Biochemist: What surface does this antibody Fv cover on its target, a GIY-YIG nuclease family protein from Flavobacterium? Here are the sequences, numbered sequentially along each chain.

Target: MQFCYLYIFTNVARTYLYIGATDDLTQKLEEHKLIACSSFSKEIHATHLIYFETFSKLSLAESRVAEIKKWKESQKWRLIMRANPCLSELLWLDSETTAA

Starting design: VH: EVQLVESGGGLVQPGGSLRLSCAASGFTFSDDIIHWVRQAPGKGLEWVASIFLRDGGTYYADSVKGRFTISADTSKNTAYLQMNSLRAEDTAVYYCARLTIDRDDLTITDYWGQGTLVTVSS VL: DIQMTQSPSSLSASVGDRVTITCRASQSIYNNLAWYQQKPGKAPKLLIYSTSRLQSGVPSRFSGSRSGTDFTLTISSLQPEDFATYYCQQRRSTTSTFGQGTKVEIK

Folding the sequences together gives this model.
Amino acid sequence: MQFCYLYIFTNVARTYLYIGATDDLTQKLEEHKLIACSSFSKEIHATHLIYFETFSKLSLAESRVAEIKKWKESQKWRLIMRANPCLSELLWLDSETTAA
Amino acid sequence: EVQLVESGGGLVQPGGSLRLSCAASGFTFSDDIIHWVRQAPGKGLEWVASIFLRDGGTYYADSVKGRFTISADTSKNTAYLQMNSLRAEDTAVYYCARLTIDRDDLTITDYWGQGTLVTVSS
Amino acid sequence: DIQMTQSPSSLSASVGDRVTITCRASQSIYNNLAWYQQKPGKAPKLLIYSTSRLQSGVPSRFSGSRSGTDFTLTISSLQPEDFATYYCQQRRSTTSTFGQGTKVEIK
């Protein structure tokens, strides 16, 4: 039982949206953070996850990405802020180790 | 608080049909998965079927494919398991469970009902 | 399908013992593993999700870890209320699967 995702990353200033689809959100987050750390040609570092939707198939997530990419920028921001009004970075917690 | 209540279990003859319901309350998003998990008497847990609430996608264990249908009615906050062509090996307690993702920290949690007994006996 | 091989099938231990239960996935599931506790006549209760994250209200004596495709549930100091059957569940594939279960009995 695997979640597929539409995800939206933004930069620190919250001025740019990167919209994509994946079947492994943790890997995608690490890829974006690695690109930001080792970038040599990119001006915008969209490393902050601020929104996601879940799907049963990757193709459905891809279709949703295509739909949202057609929207006006204000509609994209409205979608995000309805679920995440503070535009807070959503943390991907893969594991927690406690010294107990 | 999230609560799940299963209903519709009972005694049925082999080849018969039964429809289970899972009524939910207290959820906040439509991005969740609802699944049915069964447990035969004295046995372990067996996943049966799942439905993704956002897109209606469904998945089934091989042991029930073609005989069982999972569905959901989001307006009634209820999921269903239609069980057809029942066999003795379908005898189990059937649990409904809801898998959700916390949108603030991406943690995945689930909630379980108390189960409903299905007995398939001639 | 991803098979989960859980061991042991049962064990007996004394209060205060350290108990370990292992699940091995037939292929990589990354950290998509959950541990459940089930007491007789009750629904399963989620203890640990994403390999090592404790669910709210779960005592800190429970912990989870991973080495490759091998996953371990540890109870650092077994208590009388920990008598139960424990299951792992993989959450990676579209056909979610459980381990066979481990019955923990208190001596």
């Amino acid at each position: 039982m695997q979640f597929c995702y539409l995800y939206i990353f933004t930069n620190v200033a919250r001025t740019y949206l990167y919209i994509g689809a994946t079947d492994d959100l943790t890997q995608k987050l690490e890829e974006h953070k690695l690109i930001a750390c080792s970038s040599f040609s990119k001006e915008i570092h969209a490393t902050h996850l601020i929104y996601f939707e879940t799907f049963s198939k990757l193709s459905l997530a891809e279709s949703r990405v295509a739909e949202i990419k057609k929207w006006k920028e204000s509609q994209k921001w409205r979608l995000i802020m309805r679920a995440n009004p503070c535009l807070s970075e959503l943390l991907w917690l893969d594991s927690e180790t406690t010294a107990a | 608080e999230v609560q799940l209540v299963e209903s519709g279990g009972g005694l049925v003859q082999p080849g018969g049909s039964l429809r289970l319901s899972c009524a939910a309350s207290g959820f906040t998003f439509s991005d969740d998965i609802i699944h049915w998990v069964r447990q035969a008497p004295g046995k372990g847990l067996e996943w049966v079927a799942s439905i993704f609430l956002r897109d209606g996608g469904t998945y089934y264990a091989d042991s029930v494919k073609g005989r069982f249908t999972i569905s959901a009615d989001t307006s009634k906050n209820t999921a269903y398991l239609q069980m057809n062509s029942l066999r003795a090996e379908d005898t189990a307690v059937y649990y409904c469970a809801r898998l959700t993702i916390d949108r603030d920290d991406l943690t995945i949690t689930d909630y379980w009902g108390q189960g409903t007994l299905v007995t398939v006996s001639s | 399908d991803i098979q989960m091989t859980q061991s042991p099938s049962s064990l007996s231990a004394s209060v205060g013992d350290r108990v370990t239960i292992t699940c091995r996935a037939s292929q990589s599931i990354y950290n998509n593993l959950a541990w459940y506790q089930q007491k007789p006549g009750k629904a399963p209760k989620l203890l640990i999700y994403s390999t090592s994250r404790l669910q709210s209200g779960v005592p800190s004596r429970f912990s989870g870890s991973r080495s490759g495709t091998d996953f371990t549930l540890t109870i650092s100091s077994l208590q009388p209320e920990d008598f139960a059957t424990y299951y792992c569940q993989q959450r990676r594939s579209t056909t979610s699967t459980f381990g066979q279960g481990t019955k923990v009995e208190i001596k």

Structural biologist: It covers the target's N-terminal M1, Q2 and F3, the stretch from F52 to S56, and a hydrophobic loop from L90 to L93. All structures are predicted, and effects on binding are computed from them, not measured.

Biochemist: With the starting design as the template, what does VL S52→D in CDR-L2 do?

Structural biologist: Predicted affinity is essentially unchanged. The serine only grazes target S95, and the aspartate finds no lasting partner, so little seems at stake. The template stays.

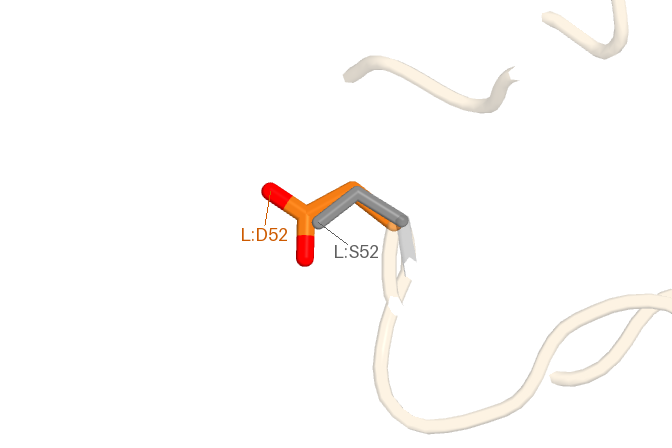
VL S52→D with the old binder overlaid on the new pose, old side chain gray and new orange; target residues, blue in other close-ups, are too distant to appear. Only one of the repeated predictions is pictured each time, with dashes for its possible hydrogen bonds; the text counts only contacts that most of the models share.

Biochemist: And VH D31→N in CDR-H1?

Structural biologist: Expected affinity stays level, so it is not kept. The aspartate lightly brushes target F3 and T54; the variant's pose is too uncertain to say what asparagine does.

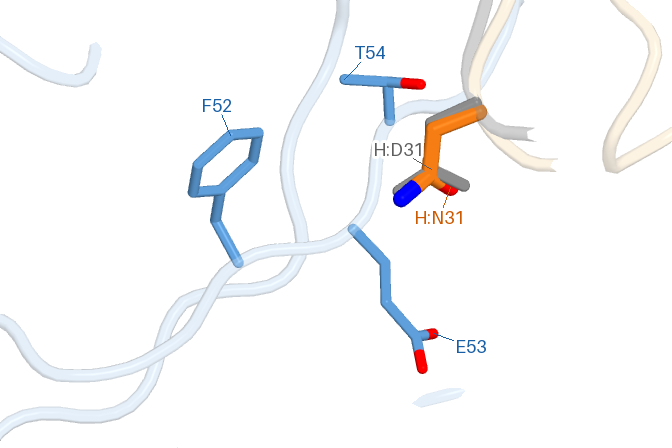
VH D31→N beside target F52, E53 and T54.

Biochemist: What about VH R103→E / VL Y30→H / VL S52→I / VL T94→P?

Structural biologist: Predicted affinity decreases, and all four are dropped. VH R103 in CDR-H3 lies against target F52 and hydrogen-bonds to its backbone, whereas the VL residues, one in each CDR, have little or no contact. Glutamate cannot donate that bond, a plausible cause, but the variant has no reliable pose and no mutation is isolated.

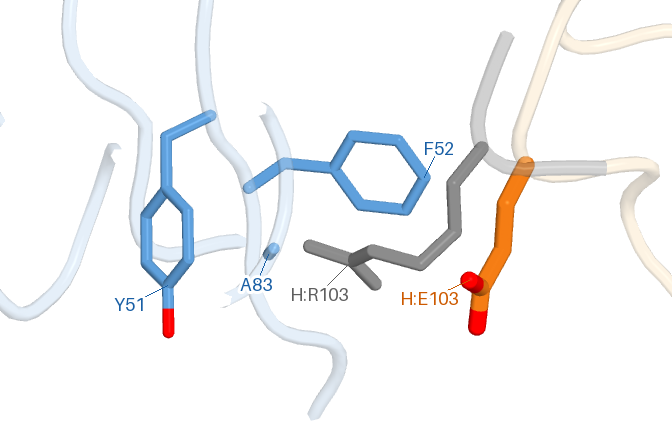
VH R103→E with target Y51, F52 and A83.

Biochemist: How does VH D55→Y in CDR-H2 fare?

Structural biologist: It is expected to reduce affinity, so the template stands. The aspartate nestles against target F55, S56 and L60, hydrogen-bonding to both the backbone and side chain of S56. Tyrosine cannot be placed with confidence, but probably fails to reproduce those bonds.

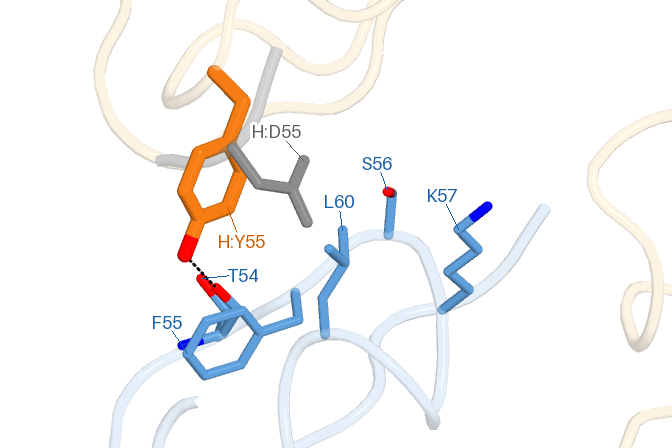
VH D55→Y near target F55, S56 and L60.

Biochemist: And VH D55→F?

Structural biologist: Predicted affinity again decreases, and aspartate stays. This pose is also uncertain, but phenylalanine has no polar group to offer target S56. Both rounds suggest that a compact hydrogen-bond acceptor suits this spot better than a ring.

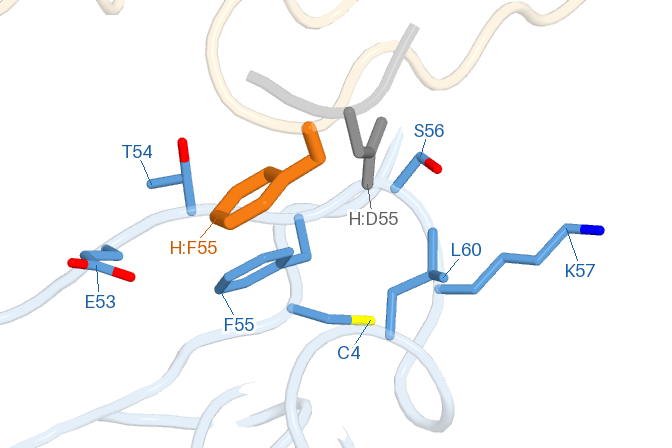
VH D55→F overlaid on the template's pose, with target F55, S56 and L60.

Biochemist: What happens with VH L106→E in CDR-H3?

Structural biologist: The mutation is expected to reduce affinity and is discarded. Leucine sits among target F52, L90, L91 and W92. No dependable pose emerges for glutamate, but burying a charge in that hydrophobic patch is likely costly.

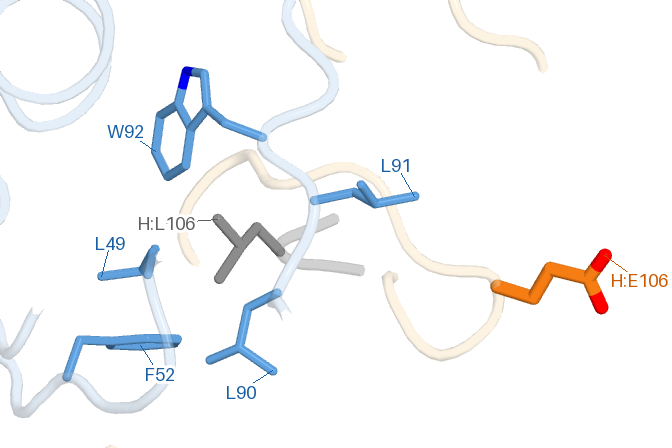
VH L106→E overlaid on the template's pose, among target F52, L90, L91 and W92.

Biochemist: And VL S50→T in CDR-L2?

Structural biologist: Predicted affinity holds steady, as does the template. The serine has no persistent target contact to lose, and the threonine's placement is unresolved.

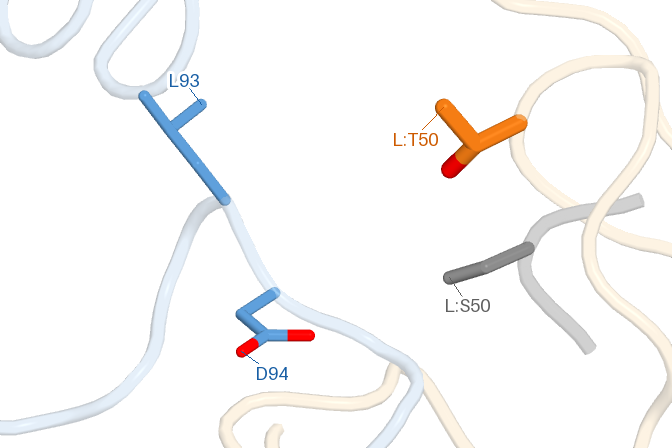
VL S50→T near target L93 and D94.

Biochemist: What does VH F52→K in CDR-H2 do?

Structural biologist: Predicted affinity decreases, so phenylalanine remains. Its ring bridges two target segments, touching M1, Q2 and F3 as well as F55 and S56. A flexible, charged lysine presumably cannot replace that broad nonpolar face, though its pose is unclear.

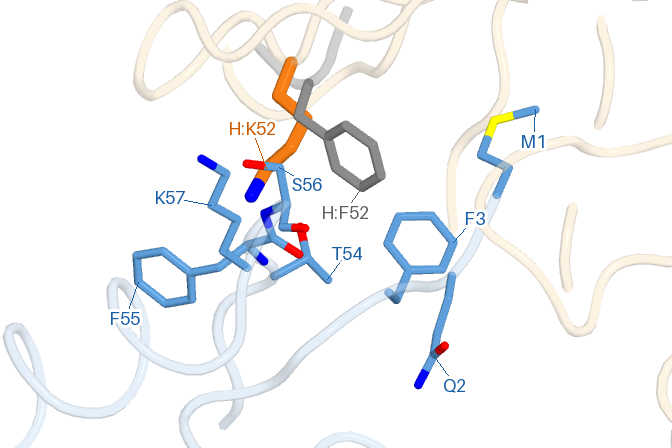
VH F52→K overlaid on the template's pose, with target M1, Q2, F3, F55 and S56.

Biochemist: Back in CDR-L2, what about VL S50→N?

Structural biologist: No real change in affinity is predicted, and it is not adopted. Asparagine just reaches target D94, where serine makes no steady contact, but so faint a touch apparently adds little.

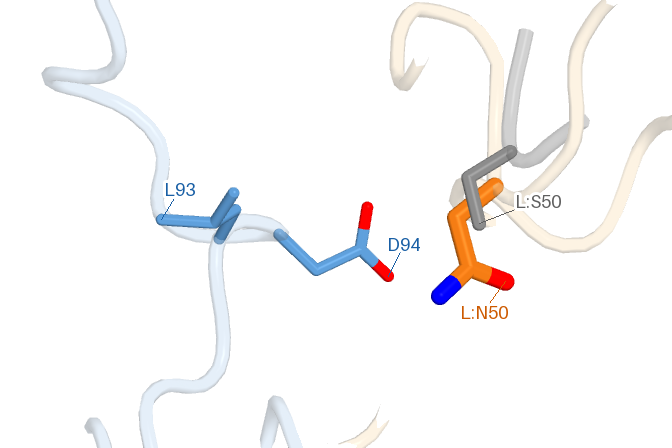
VL S50→N beside target L93 and D94.

Biochemist: And VH I33→L in CDR-H1?

Structural biologist: Expected affinity is about the same, leaving the starting design as the template. Isoleucine meets target M1 and F3; leucine keeps only F3, and VL S96 also loses its contact with target M1. Those particular contacts seem dispensable.

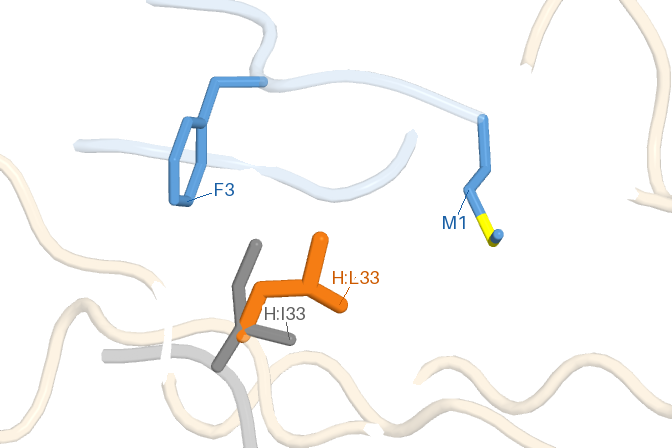
VH I33→L with target M1 and F3.

Biochemist: What comes of VH D31→N / VH I33→A / VH D105→S / VL R92→Y?

Structural biologist: Predicted affinity increases greatly, and this becomes the template. Where aspartate hardly engages, VH N31 rests against target F52 and T54, forming hydrogen bonds with the backbone and side chain of T54. VH A33 keeps target F3 but gives up M1. In CDR-H3, VH D105 only skims target L91 and L93, whereas serine settles against L93 with a backbone-to-backbone hydrogen bond. In CDR-L3, VL R92 brushes target M1, Q2 and D23, and tyrosine only M1. VH F52 also loses target F55.

Biochemist: Which mutation is responsible?

Structural biologist: None can be singled out, and VH D31→N alone is neutral. Perhaps shedding two negative charges and some bulk together lets the VH loops seat more closely.

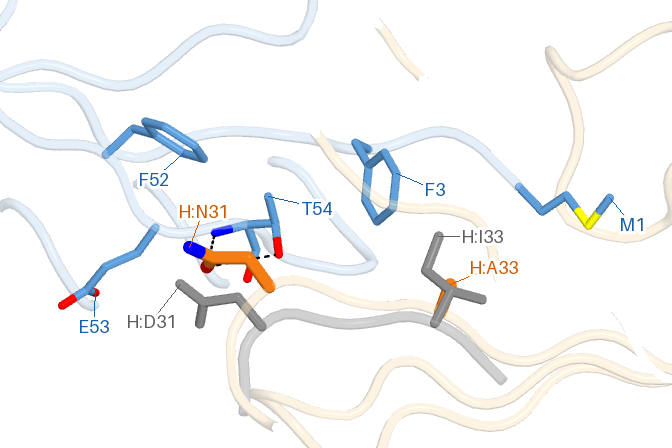
VH D31→N / VH I33→A with target M1, F3, F52 and T54.

Biochemist: On that template, how does VH I101→G in CDR-H3 fare?

Structural biologist: It is expected to reduce affinity sharply and is rejected. Isoleucine presses into an aromatic cluster of target F3, Y5 and F52. Glycine probably leaves a cavity and loosens the loop, although there is no trustworthy pose to confirm it.

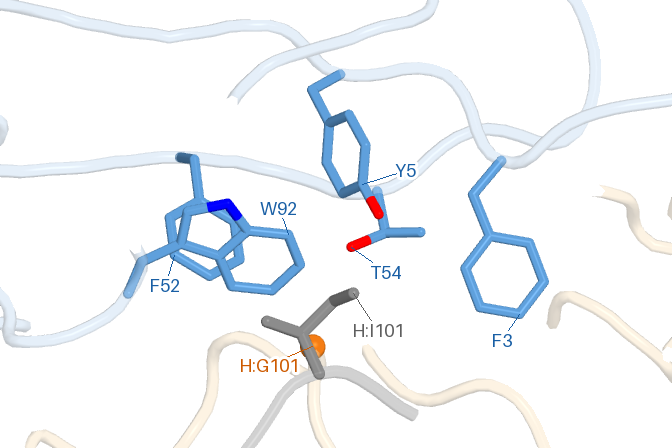
VH I101→G facing target F3, Y5 and F52.

Biochemist: And VL R53→T in CDR-L2?

Structural biologist: Predicted affinity barely moves, so arginine stays. In this template it leans on target T26, while threonine has no stable contact. A new hydrogen bond from VL N32 to target Q2 may offset the loss.

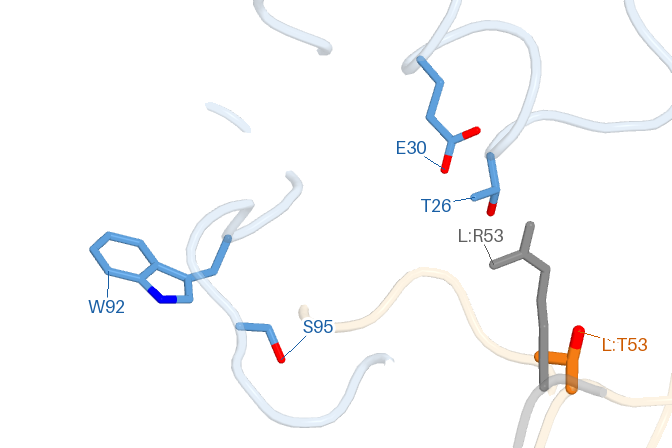
VL R53→T with target T26, E30, W92 and S95.

Biochemist: What about VL S93→R in CDR-L3?

Structural biologist: This is expected to enhance affinity, and it joins the template. Serine makes a backbone-to-backbone hydrogen bond with target M1. Arginine keeps it and bonds through its own backbone to target Q2 as well, while VL T95 gains a backbone bond to target M1. VH Y59 shifts its hydrogen bond from the side chain of target S56 to the backbone and loses target K57. The benefit may come from how the loop aligns with the target's N-terminus, since no salt bridge appears.

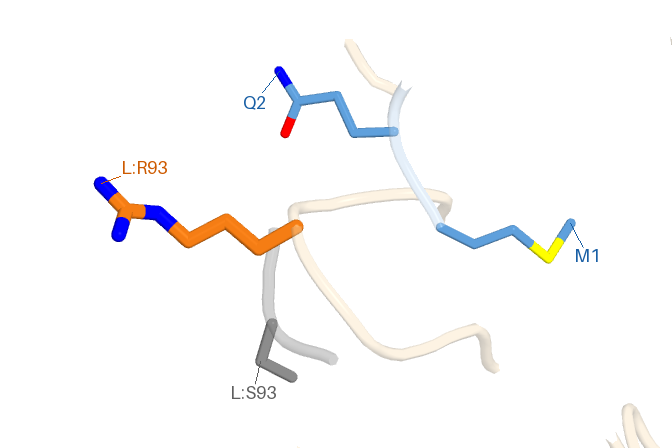
VL S93→R alongside target M1 and Q2.

Biochemist: And VH I101→W in CDR-H3?

Structural biologist: Predicted affinity increases, and the mutation is kept. Tryptophan retains isoleucine's contacts with target F3, Y5 and F52 and extends to T54. VH N31 and VH T107 gain hydrogen bonds to the target backbone at F52 and L93 respectively, and VH S50 gains contact with target M1. Together with the glycine round, this suggests the aromatic cluster rewards a large nonpolar side chain.

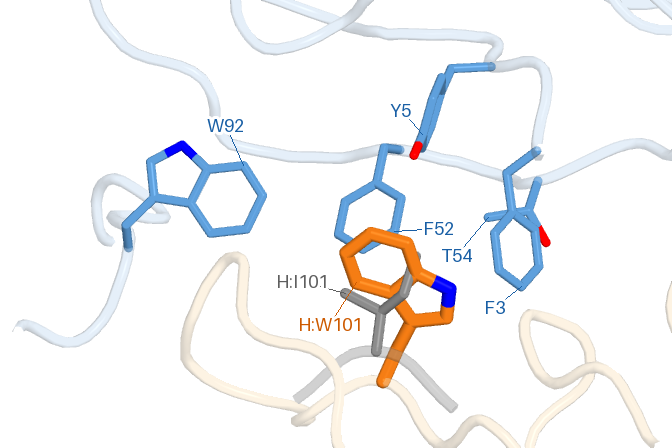
VH I101→W among target F3, Y5, F52 and T54.

Biochemist: Which design is best overall?

Structural biologist: The one carrying VH D31→N / VH I33→A / VH I101→W / VH D105→S / VL R92→Y / VL S93→R. Its predicted affinity is far above the starting design's, and its interface is modelled confidently.

Final design: VH: EVQLVESGGGLVQPGGSLRLSCAASGFTFSNDAIHWVRQAPGKGLEWVASIFLRDGGTYYADSVKGRFTISADTSKNTAYLQMNSLRAEDTAVYYCARLTWDRDSLTITDYWGQGTLVTVSS VL: DIQMTQSPSSLSASVGDRVTITCRASQSIYNNLAWYQQKPGKAPKLLIYSTSRLQSGVPSRFSGSRSGTDFTLTISSLQPEDFATYYCQQRYRTTSTFGQGTKVEIK

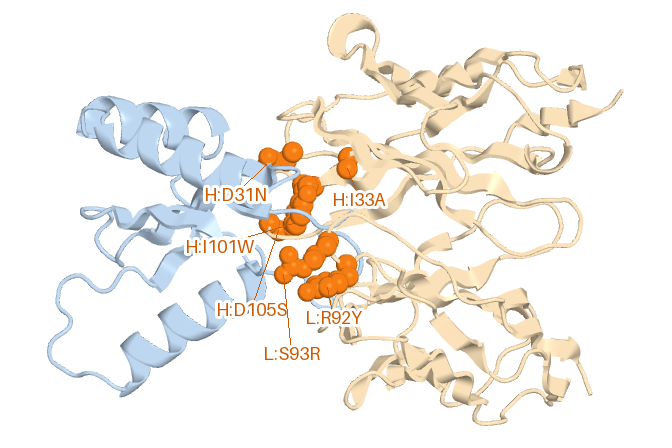
The final complex, target pale blue and binder pale orange, with side chains that differ from the start as orange spheres.

Biochemist: So what does this target want from a binder?

Structural biologist: The predictions favor three hydrophobic anchors: VH W101 against target F3, Y5 and F52, VH L106 against the target's L90 to W92 loop, and VH F52 against its N-terminus. Around them, they favor compact hydrogen-bonding side chains, VH D55 at target S56 and VH N31 at target T54, the latter helping only in a set with VH A33, VH S105 and VL Y92. They also favor CDR-L3 backbone pairing with target M1 and Q2, as seen with VL R93.

They argue against charged replacements at VH 52 or 106, glycine at VH 101, aromatic rings at VH 55 and, less certainly, charge reversal at VH 103. Single mutations at VL 50, 52 and 53 make little predicted difference.